The target is a DUF3836 domain-containing protein from Segatella copri, possibly just one domain of it. Its site is a surface of β-strands bordered by loops, mixing aromatic and aliphatic side chains with polar and charged ones.

Target sequence: MILTAALFSYTSYSQVVMGRDITTTSKKYTAILATKGYRPYETVSGVKKFKVKFAGFNNVREEVHYDTSNDSITQVKFVFEKRTQSELEDAYFTLLKQYKQKYPKGENGDMKWEGVDMYMWHYNPSKGSKRSIYLSIDNIKHEMQVQYFSNYEEKENKKIEISSDI

The starting design, an 84-residue helical minibinder: MSRKEKLFKYQTKKGPVAKYFKINGTEEQKKAFAKLTKKYKKLIKENSDNEKKQKELIKEFLREAEKIGGLDIRNDLAIAAAVL

Computed backbone of the complex, before any changes:
């Protein structure tokens, strides 16, 4: 079992899409992006911005958010902007289908924000490591985002999740 | 501490809305968010026996936070609301 799980994890998650392992520093993550030919076009306090190809879509803004005191990544955003609403809807549903296939226990947000549609997933790529992925389209701002968060929900919500609340 | 109080504490310290203001907020926006947080922390605690009211207070908090952050915070607000 352990060998099988390790082999599966190594081959499936080390290569590509699943492997948004943001439990690292912005420096190390930036170095990985550099090996793919991406350089930040803007760095402000706590955020590095890149223009990347993501999940087959060109010209996506990747924002790497990190704690400036220890360089730890807190969040990674992929922002789809400057597109027609139809293009955004196509991207949203394309990604939704892919994420649902990969993470079958995803769910709609129960409480909708006006003009925003959202799906969210929680998963554990390794013991003690919890990730959240949010896919959203803002039909008022005309913008789509994919957001990755690391570990924040598990540490802060331990007591809350005893009752099975997310 | 009630379930909704714990959620509110998380959202105002570590959640996506709090992160937005910490990273992107002007000093005026950070001060306004802190004041708003203090107001709603008190209101939510005062309703510890009424989880439905606490949920509504958190929703009101998020709507007031939208007034502070404008269009740029809407996606983070949607994330915060989705888990209420």
């Amino acid at each position: 079992m352990i060998l099988t799980a390790a082999l599966f994890s190594y081959t499936s998650y080390s290569q590509v899409v699943m492997g948004r392992d943001i439990t690292t520093t912005s420096k190390k993550y930036t170095a990985i992006l550099a090996t793919k030919g991406y350089r930040p076009y803007e760095t402000v306090s706590g955020v590095k911005k890149f223009k990347v190809k993501f999940a087959g879509f060109n010209n996506v803004r990747e924002e790497v958010h990190y704690d400036t005191s220890n360089d730890s990544i807190t969040q990674v955003k992929f922002v789809f902007e400057k597109r027609t609403q139809s293009e955004l809807e196509d991207a949203y549903f394309t990604l939704l289908k892919q994420y649902k296939q990969k993470y079958p226990k995803g769910e709609n947000g129960d409480m909708k924000w006006e003009g925003v549609d959202m799906y969210m997933w929680h998963y554990n790529p390794s013991k003690g490591s919890k990730r959240s992925i949010y896919l959203s389209i803002d039909n008022i701002k005309h913008e789509m985002q994919v957001q990755y968060f690391s570990n924040y929900e598990e540490k802060e919500n331990k007591k809350i999740e005893i009752s099975s609340d997310i | 501490m009630s379930r909704k109080e714990k959620l509110f504490k998380y959202q105002t310290k570590k959640g996506p809305v709090a992160k937005y203001f910490k990273i992107n907020g002007t000093e005026e926006q950070k001060k306004a968010f802190a004041k708003l947080t203090k107001k709603y922390k008190k209101l939510i605690k005062e309703n510890s026996d009424n989880e439905k009211k606490q949920k509504e207070l958190i929703k009101e908090f998020l709507r007031e936070a939208e007034k502070i952050g404008g269009l740029d915070i809407r996606n983070d607000l949607a994330i915060a609301a989705a888990v209420l």

The binder began with helix 5 lying across the strands and helix 4 against the target loop bearing Met111 and Trp113, while helices 1 and 2 made outlying contacts. Every change was to the binder, and each mutant was made from and compared with the reference, the best design up to that point. All structures and binding effects came from calculation, not experiment.

## Tyr10→Gln/Ile23→Tyr/Ala78→Val

Tyr10 had rested on target Glu156, Ile23 on target Val47 and His65, and Ala78 on target Val116. Here the three changes lowered predicted binding. Gln10 lay against target Glu153 and Glu156, Tyr23 moved to target Ser45, and Val78 reached target Trp113, Val116 and Met118. The binder shifted, losing its salt bridge to target Lys141 and hydrogen bond to Ser136. Extra bulk at 23 or 78 may have displaced it.

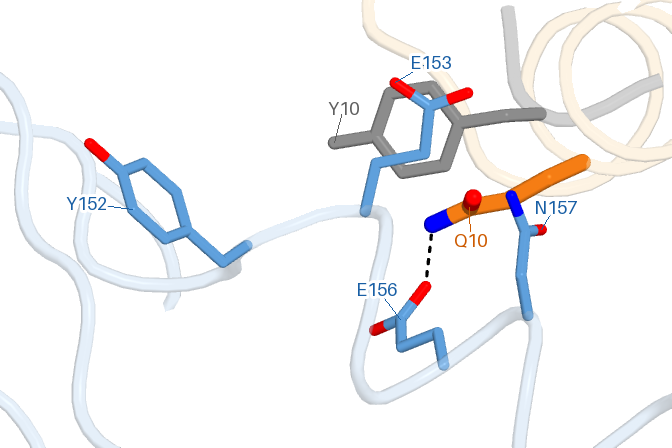
Tyr10→Gln near target Glu153 and Glu156, with the old side chain gray, the new one orange and target residues blue. In every panel, a dashed line is a polar contact in that particular model; the text counts only contacts that most of the models share.

## Tyr10→Phe/Lys14→Met

Tyr10, on target Glu156, gave up its hydroxyl, and Lys14, which had no stable partner, gave up its charge. It seemed that the pair left predicted affinity about where it was. Phe10 made no lasting contact and Met14 only grazed target Tyr152, suggesting that the tyrosine's contact was worth little.

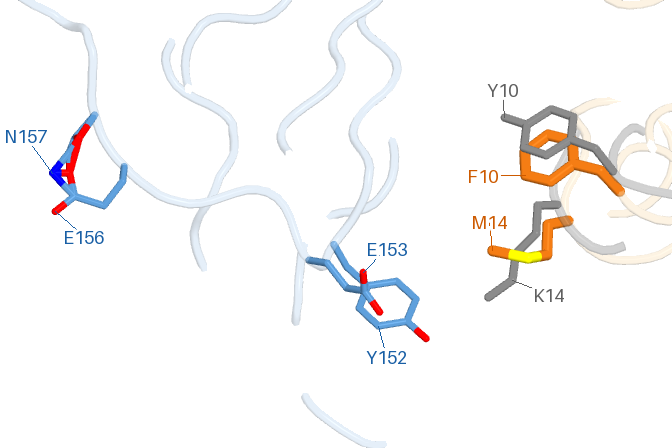
Tyr10→Phe/Lys14→Met beside target Tyr152, Glu153 and Glu156.

## Lys59→Arg/Leu62→Val/Ile79→Met

Lys59 had touched target Met111 and Leu62 target Trp113, while Ile79 sat among target Met118, Tyr134, Gln147 and Phe149. Relative to the reference, computed binding deteriorated sharply, and the binder could not be placed reliably. Shortening the leucine or trading a branched isoleucine for flexible methionine could each have spoiled the hydrophobic fit.

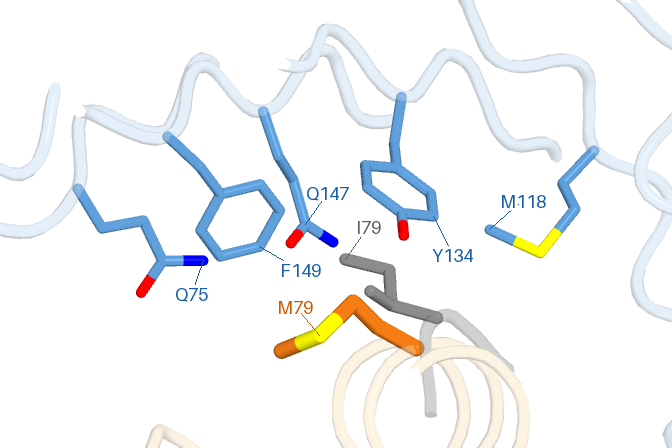
Ile79→Met with target Met118, Tyr134, Gln147 and Phe149.

## Leu7→Asp/Tyr10→Phe/Lys14→His

In helix 1, Leu7 had brushed target Ile160, Tyr10 had met target Glu156, and Lys14 had been free. With these changes, the modelled complex seemed about as tightly bound. His14 gained a hydrogen bond to target Glu153, Asp7 and Phe10 had no regular partners, and packing against target Phe149 and Met120 lapsed elsewhere. Either gains offset losses or these contacts mattered little.

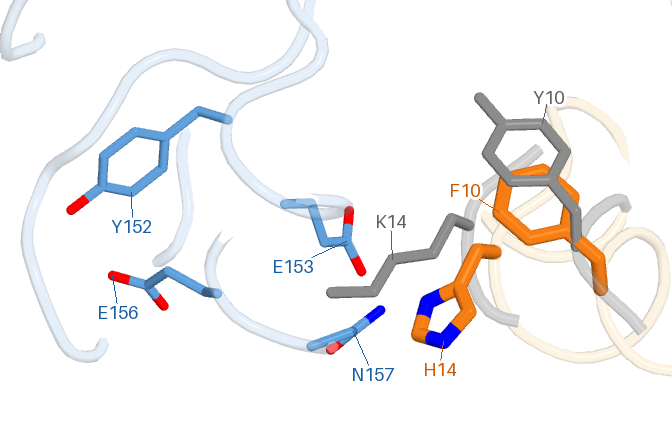
Tyr10→Phe/Lys14→His near target Tyr152, Glu153 and Glu156.

## Lys6→Tyr/Lys19→Arg

Lys6 had leaned on target Ile160, and Lys19 had skimmed target Thr74, Gln75 and Phe149. Here the two changes greatly lowered predicted binding, leaving no dependable model of the complex. Such modest original contacts did not explain so large a loss.

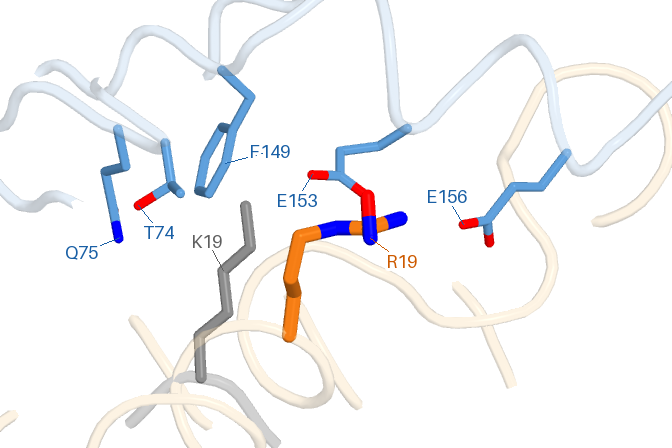
Lys19→Arg with target Thr74, Gln75 and Phe149.

## Tyr10→Trp/Arg74→Lys

Tyr10 had touched target Glu156. Arg74 had formed a salt bridge with target Asp138, lain against target Ile140 and hydrogen-bonded to the backbone of target Glu114. The pair appeared to leave computed affinity far lower, with the binder's position uncertain. Lysine keeps the charge but lacks the broad guanidinium group that can engage two partners at once. That was a plausible cause, though the bulky tryptophan may have contributed.

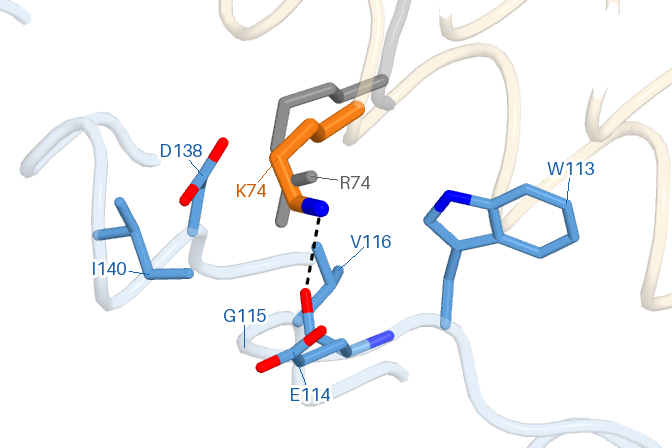
Arg74→Lys among target Glu114, Asp138 and Ile140.

## Leu71→Glu/Asn75→Asp/Ile79→Leu

Leu71 had just reached target Lys141, Asn75 had hydrogen-bonded to target Ser136 and touched target Gln145, and Ile79 had occupied the patch around target Tyr134. Against the reference, predicted binding fell steeply, and no trustworthy pose emerged. A carboxylate at 75 may have been repelled by nearby target Asp138, although its effect could not be separated from the other two.

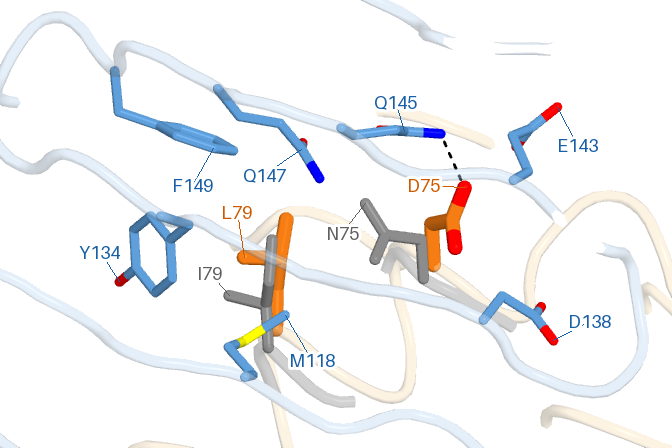
Asn75→Asp/Ile79→Leu with target Tyr134, Asp138 and Gln145.

## Arg74→Lys/Asp76→Lys

Both original residues had made salt bridges, Arg74 to target Asp138 and Asp76 to target Lys77. With two lysines there, the modelled complex seemed much more loosely bound, and its geometry was unresolved. The reversal at 76 probably set like charges face to face, compounding the loss of the arginine.

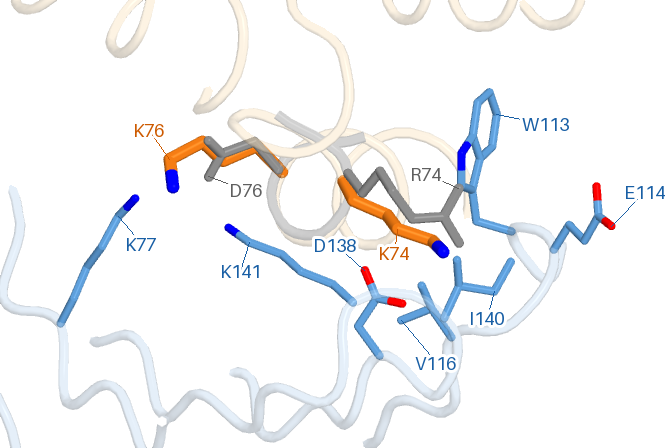
Arg74→Lys/Asp76→Lys laid onto the reference pose, with target Lys77, Glu114 and Asp138.

## Glu66→Met/Val83→Phe

Glu66 had lain against target Trp113 and hydrogen-bonded to it, while Val83 had grazed target Met120 and Tyr134. Here the changes lowered expected binding. Met66 kept only a glancing contact with the tryptophan, as did Phe83 with the tyrosine. The binder moved, gaining polar links to target Gln75 and Asp110 but losing the salt bridge to target Lys77 and its hold on Val116. Methionine's inability to replace the hydrogen bond was one possible cause.

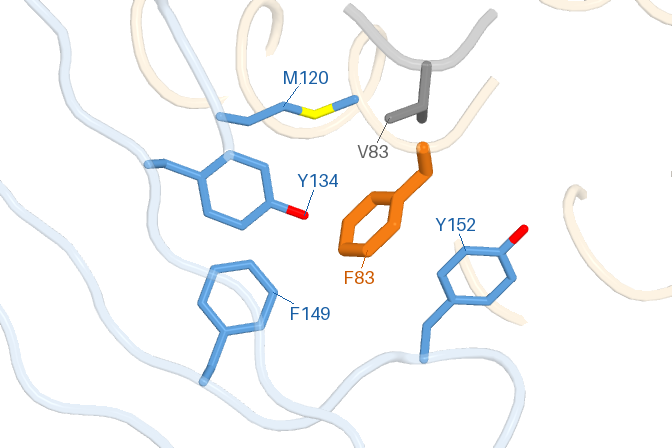
Val83→Phe beside target Met120, Tyr134 and Phe149.

## Ile23→Leu/Leu77→Lys

Ile23 had contacted target Val47 and His65, and Leu77 had helped cover target Trp113. It seemed that the pair left predicted affinity lower. Leu23 merely brushed target Ser45. In a shifted pose, binder Lys77 and Arg63 both paired with target Glu114, but binder Glu66 let go of the tryptophan and the salt bridge to target Lys141 broke. The new ion pairs apparently did not repay what was lost.

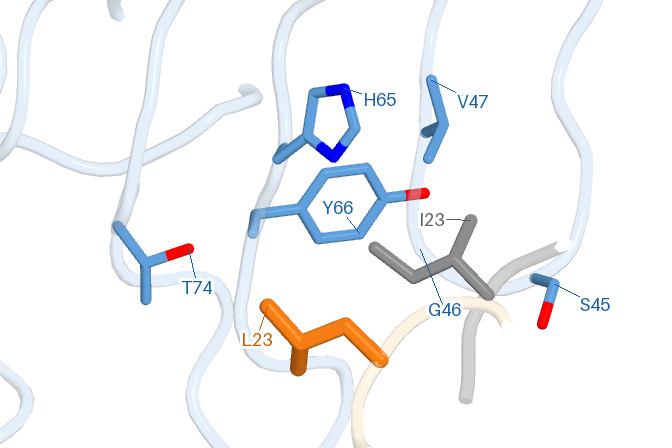
Ile23→Leu near target Ser45, Val47 and His65.

## Leu7→Ile/Ala78→Glu

Leu7 had lightly touched target Ile160, and Ala78 had sat against target Val116. Relative to the reference, computed binding deteriorated severely, with no convincing placement. Since position 7 had already tolerated aspartate, the likelier cause was Glu78, which would push a charge into a close, largely hydrophobic space.

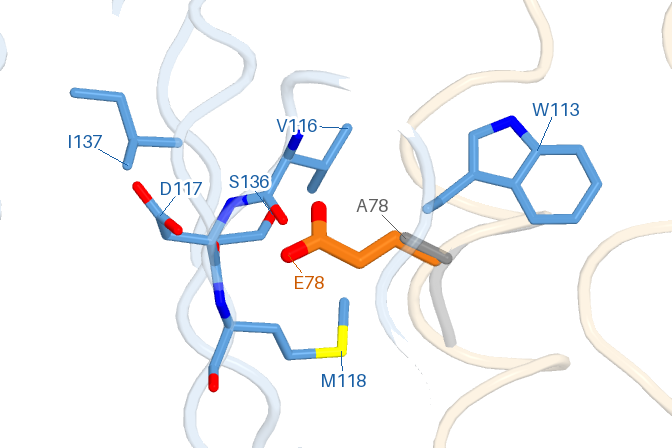
Ala78→Glu laid onto the reference pose, with target Trp113, Val116 and Met118.

## Asn75→Asp/Leu77→Gln/Ile79→Val

Along helix 5, Asn75 had bonded to target Ser136, Leu77 had met target Trp113, and Ile79 had covered target Met118, Tyr134, Gln147 and Phe149. With all three replaced, the predicted complex seemed far more loosely bound and had no well-defined arrangement. Reduced hydrophobic surface and the new charge at 75 could both have been responsible.

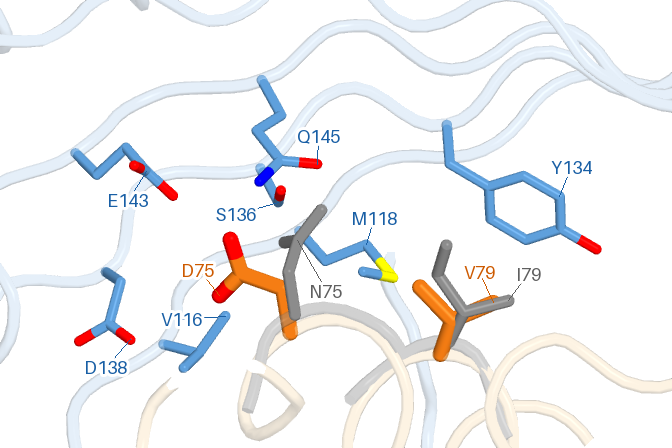
Asn75→Asp/Ile79→Val laid onto the reference pose, with target Met118, Tyr134, Ser136 and Asp138.

## Ile23→Glu/Ala82→Ile

Ile23 had lain on target Val47 and His65, and Ala82 on target Met120. Here the pair reduced modelled binding. Glu23 found no stable partner, while Ile82 met target Gly109 and Met118 instead. As the pose shifted, binder Pro16 left target Phe149 and binder Ala81 left target Trp113. Lost packing at 23, crowding at 82, or both may have been to blame.

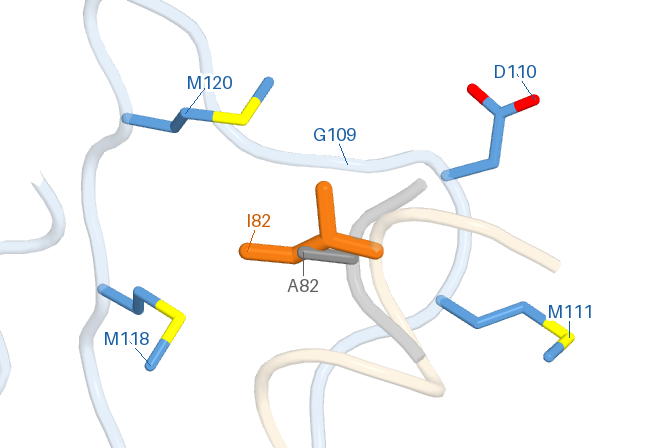
Ala82→Ile with target Gly109, Met118 and Met120.

## Leu71→Phe/Asn75→Arg/Asp76→Asn

Leu71 had skimmed target Lys141, Asn75 had engaged target Ser136 and Gln145, and Asp76 had paired with target Lys77. These changes appeared to leave predicted affinity much lower, and the pose was too uncertain to interpret. Neutral Asn76 could not keep the salt bridge, and arginine may have been too long for the space at 75.

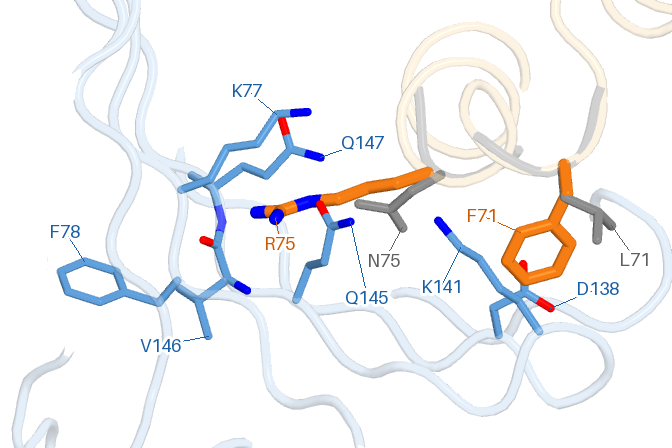
Leu71→Phe/Asn75→Arg laid onto the reference pose, with target Asp138, Lys141 and Gln145.

## Ser48→Lys/Leu71→Pro/Asn75→Ile

Of the two loop residues, Ser48 had made no consistent contact and Leu71 only a faint one with target Lys141. Asn75 had held its hydrogen bond to target Ser136. Relative to the reference, predicted binding improved greatly, and this mutant became the new reference.

Ile75 settled against target Ser136, Asp138 and Gln145, Pro71 rested on target Lys141, and Lys48 stayed free. The binder shifted, bringing its Ala82 onto target Lys112 and taking its Pro16 off target Phe149. A branched nonpolar side chain can cover a sheet without the cost of stripping water from an amide, which may have outweighed the lost hydrogen bond. Proline may also have stiffened the loop before helix 5. None of the three was tested alone, so the credit belongs to the set.

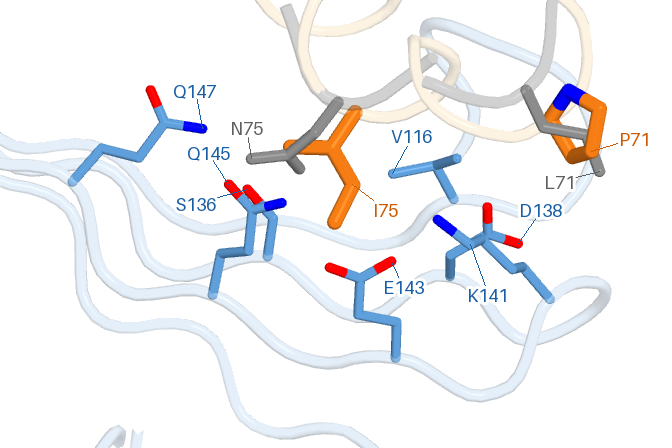
Leu71→Pro/Asn75→Ile with target Ser136, Asp138, Lys141 and Gln145.

## Lys14→Glu/Glu66→Met

In the new reference, Lys14 still had no stable partner and Glu66 still hydrogen-bonded to target Trp113. With this pair, the computed complex seemed much more loosely bound. Glu14 remained free and Met66 scarcely reached the tryptophan. The binder slid, gaining contacts with target Val116 and Trp113 while its Ala81 and Ala82 came off target Lys112. Both mutants carrying Met66 had now fared worse, pointing to the glutamate's hydrogen bond, though the charge reversal at 14 could also have mattered.

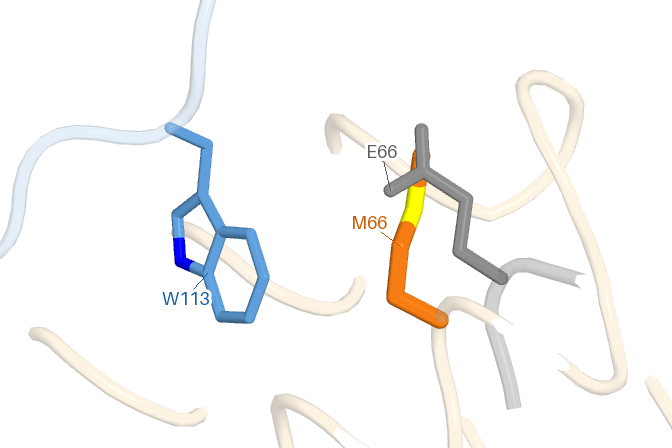
Glu66→Met beside target Trp113.

## Asn50→Asp/Ala65→Leu

Neither Asn50, in a loop, nor Ala65, in helix 4, had been in regular contact with the target. It seemed that the pair left predicted affinity higher, and both changes were kept. The new residues also stayed off the interface, but binder Ile23, Ala78 and Val83 gained contacts with target Val44, Trp113 and Tyr134, respectively. Leucine may have adjusted the packing between the binder's helices, although no direct contact accounted for the gain.

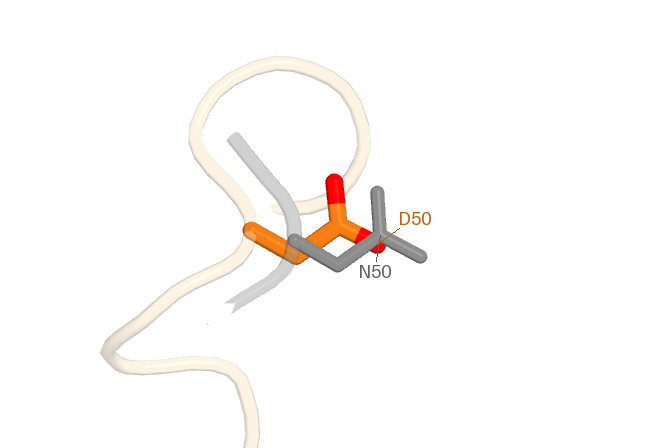
Asn50→Asp, with no target residue close enough to be drawn.

## The resulting design and the target's preferences

The best design carried Ser48→Lys/Asn50→Asp/Ala65→Leu/Leu71→Pro/Asn75→Ile. It was predicted to bind far better than the starting design, and its interface was modelled with confidence.

Final sequence: MSRKEKLFKYQTKKGPVAKYFKINGTEEQKKAFAKLTKKYKKLIKENKDDEKKQKELIKEFLRELEKIGGPDIRIDLAIAAAVL

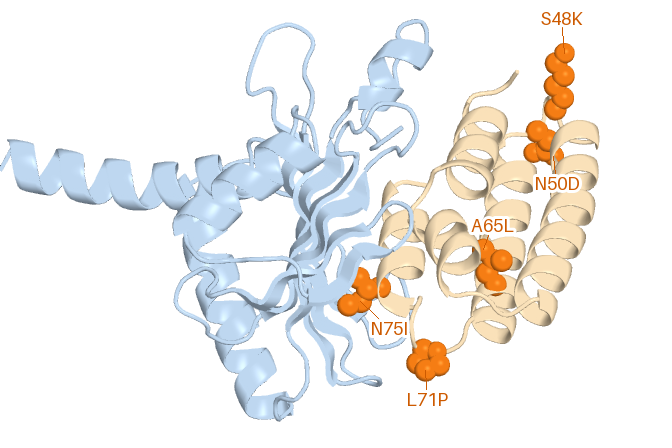
The whole final complex, with the target pale blue, the binder pale orange and side chains that differ from the start as orange spheres.

The predictions favor a binder whose helix 5 presents a closely fitting nonpolar face to the strands. That means Ile75 over target Ser136, Asp138 and Gln145, Ile79 against target Met118, Tyr134 and Gln147, and small alanines at 78 and 82, with Pro71 in the preceding loop. They also favor enclosing target Trp113 with binder Leu62, Arg63, Leu77, Ala78 and Ala81, while Glu66 supplies a hydrogen bond. Complementary charges border this core: binder Asp72 with target Lys141, binder Arg74 with target Asp138, and binder Asp76 with target Lys77.

The binder changes they disfavor are charge at 75, 77 or 78, added bulk at 78 or 82, lysine for Arg74, loss of the acids at 66 or 76, and the replacements tried for Ile23 and Ile79. Each is an inference from mutants with several changes. Positions 7, 10 and 14 tolerated some substitutions, yet Lys6→Tyr/Lys19→Arg was costly and Asn50→Asp/Ala65→Leu helped, so predicted binding to this target also depends on residues that touch it lightly or not at all.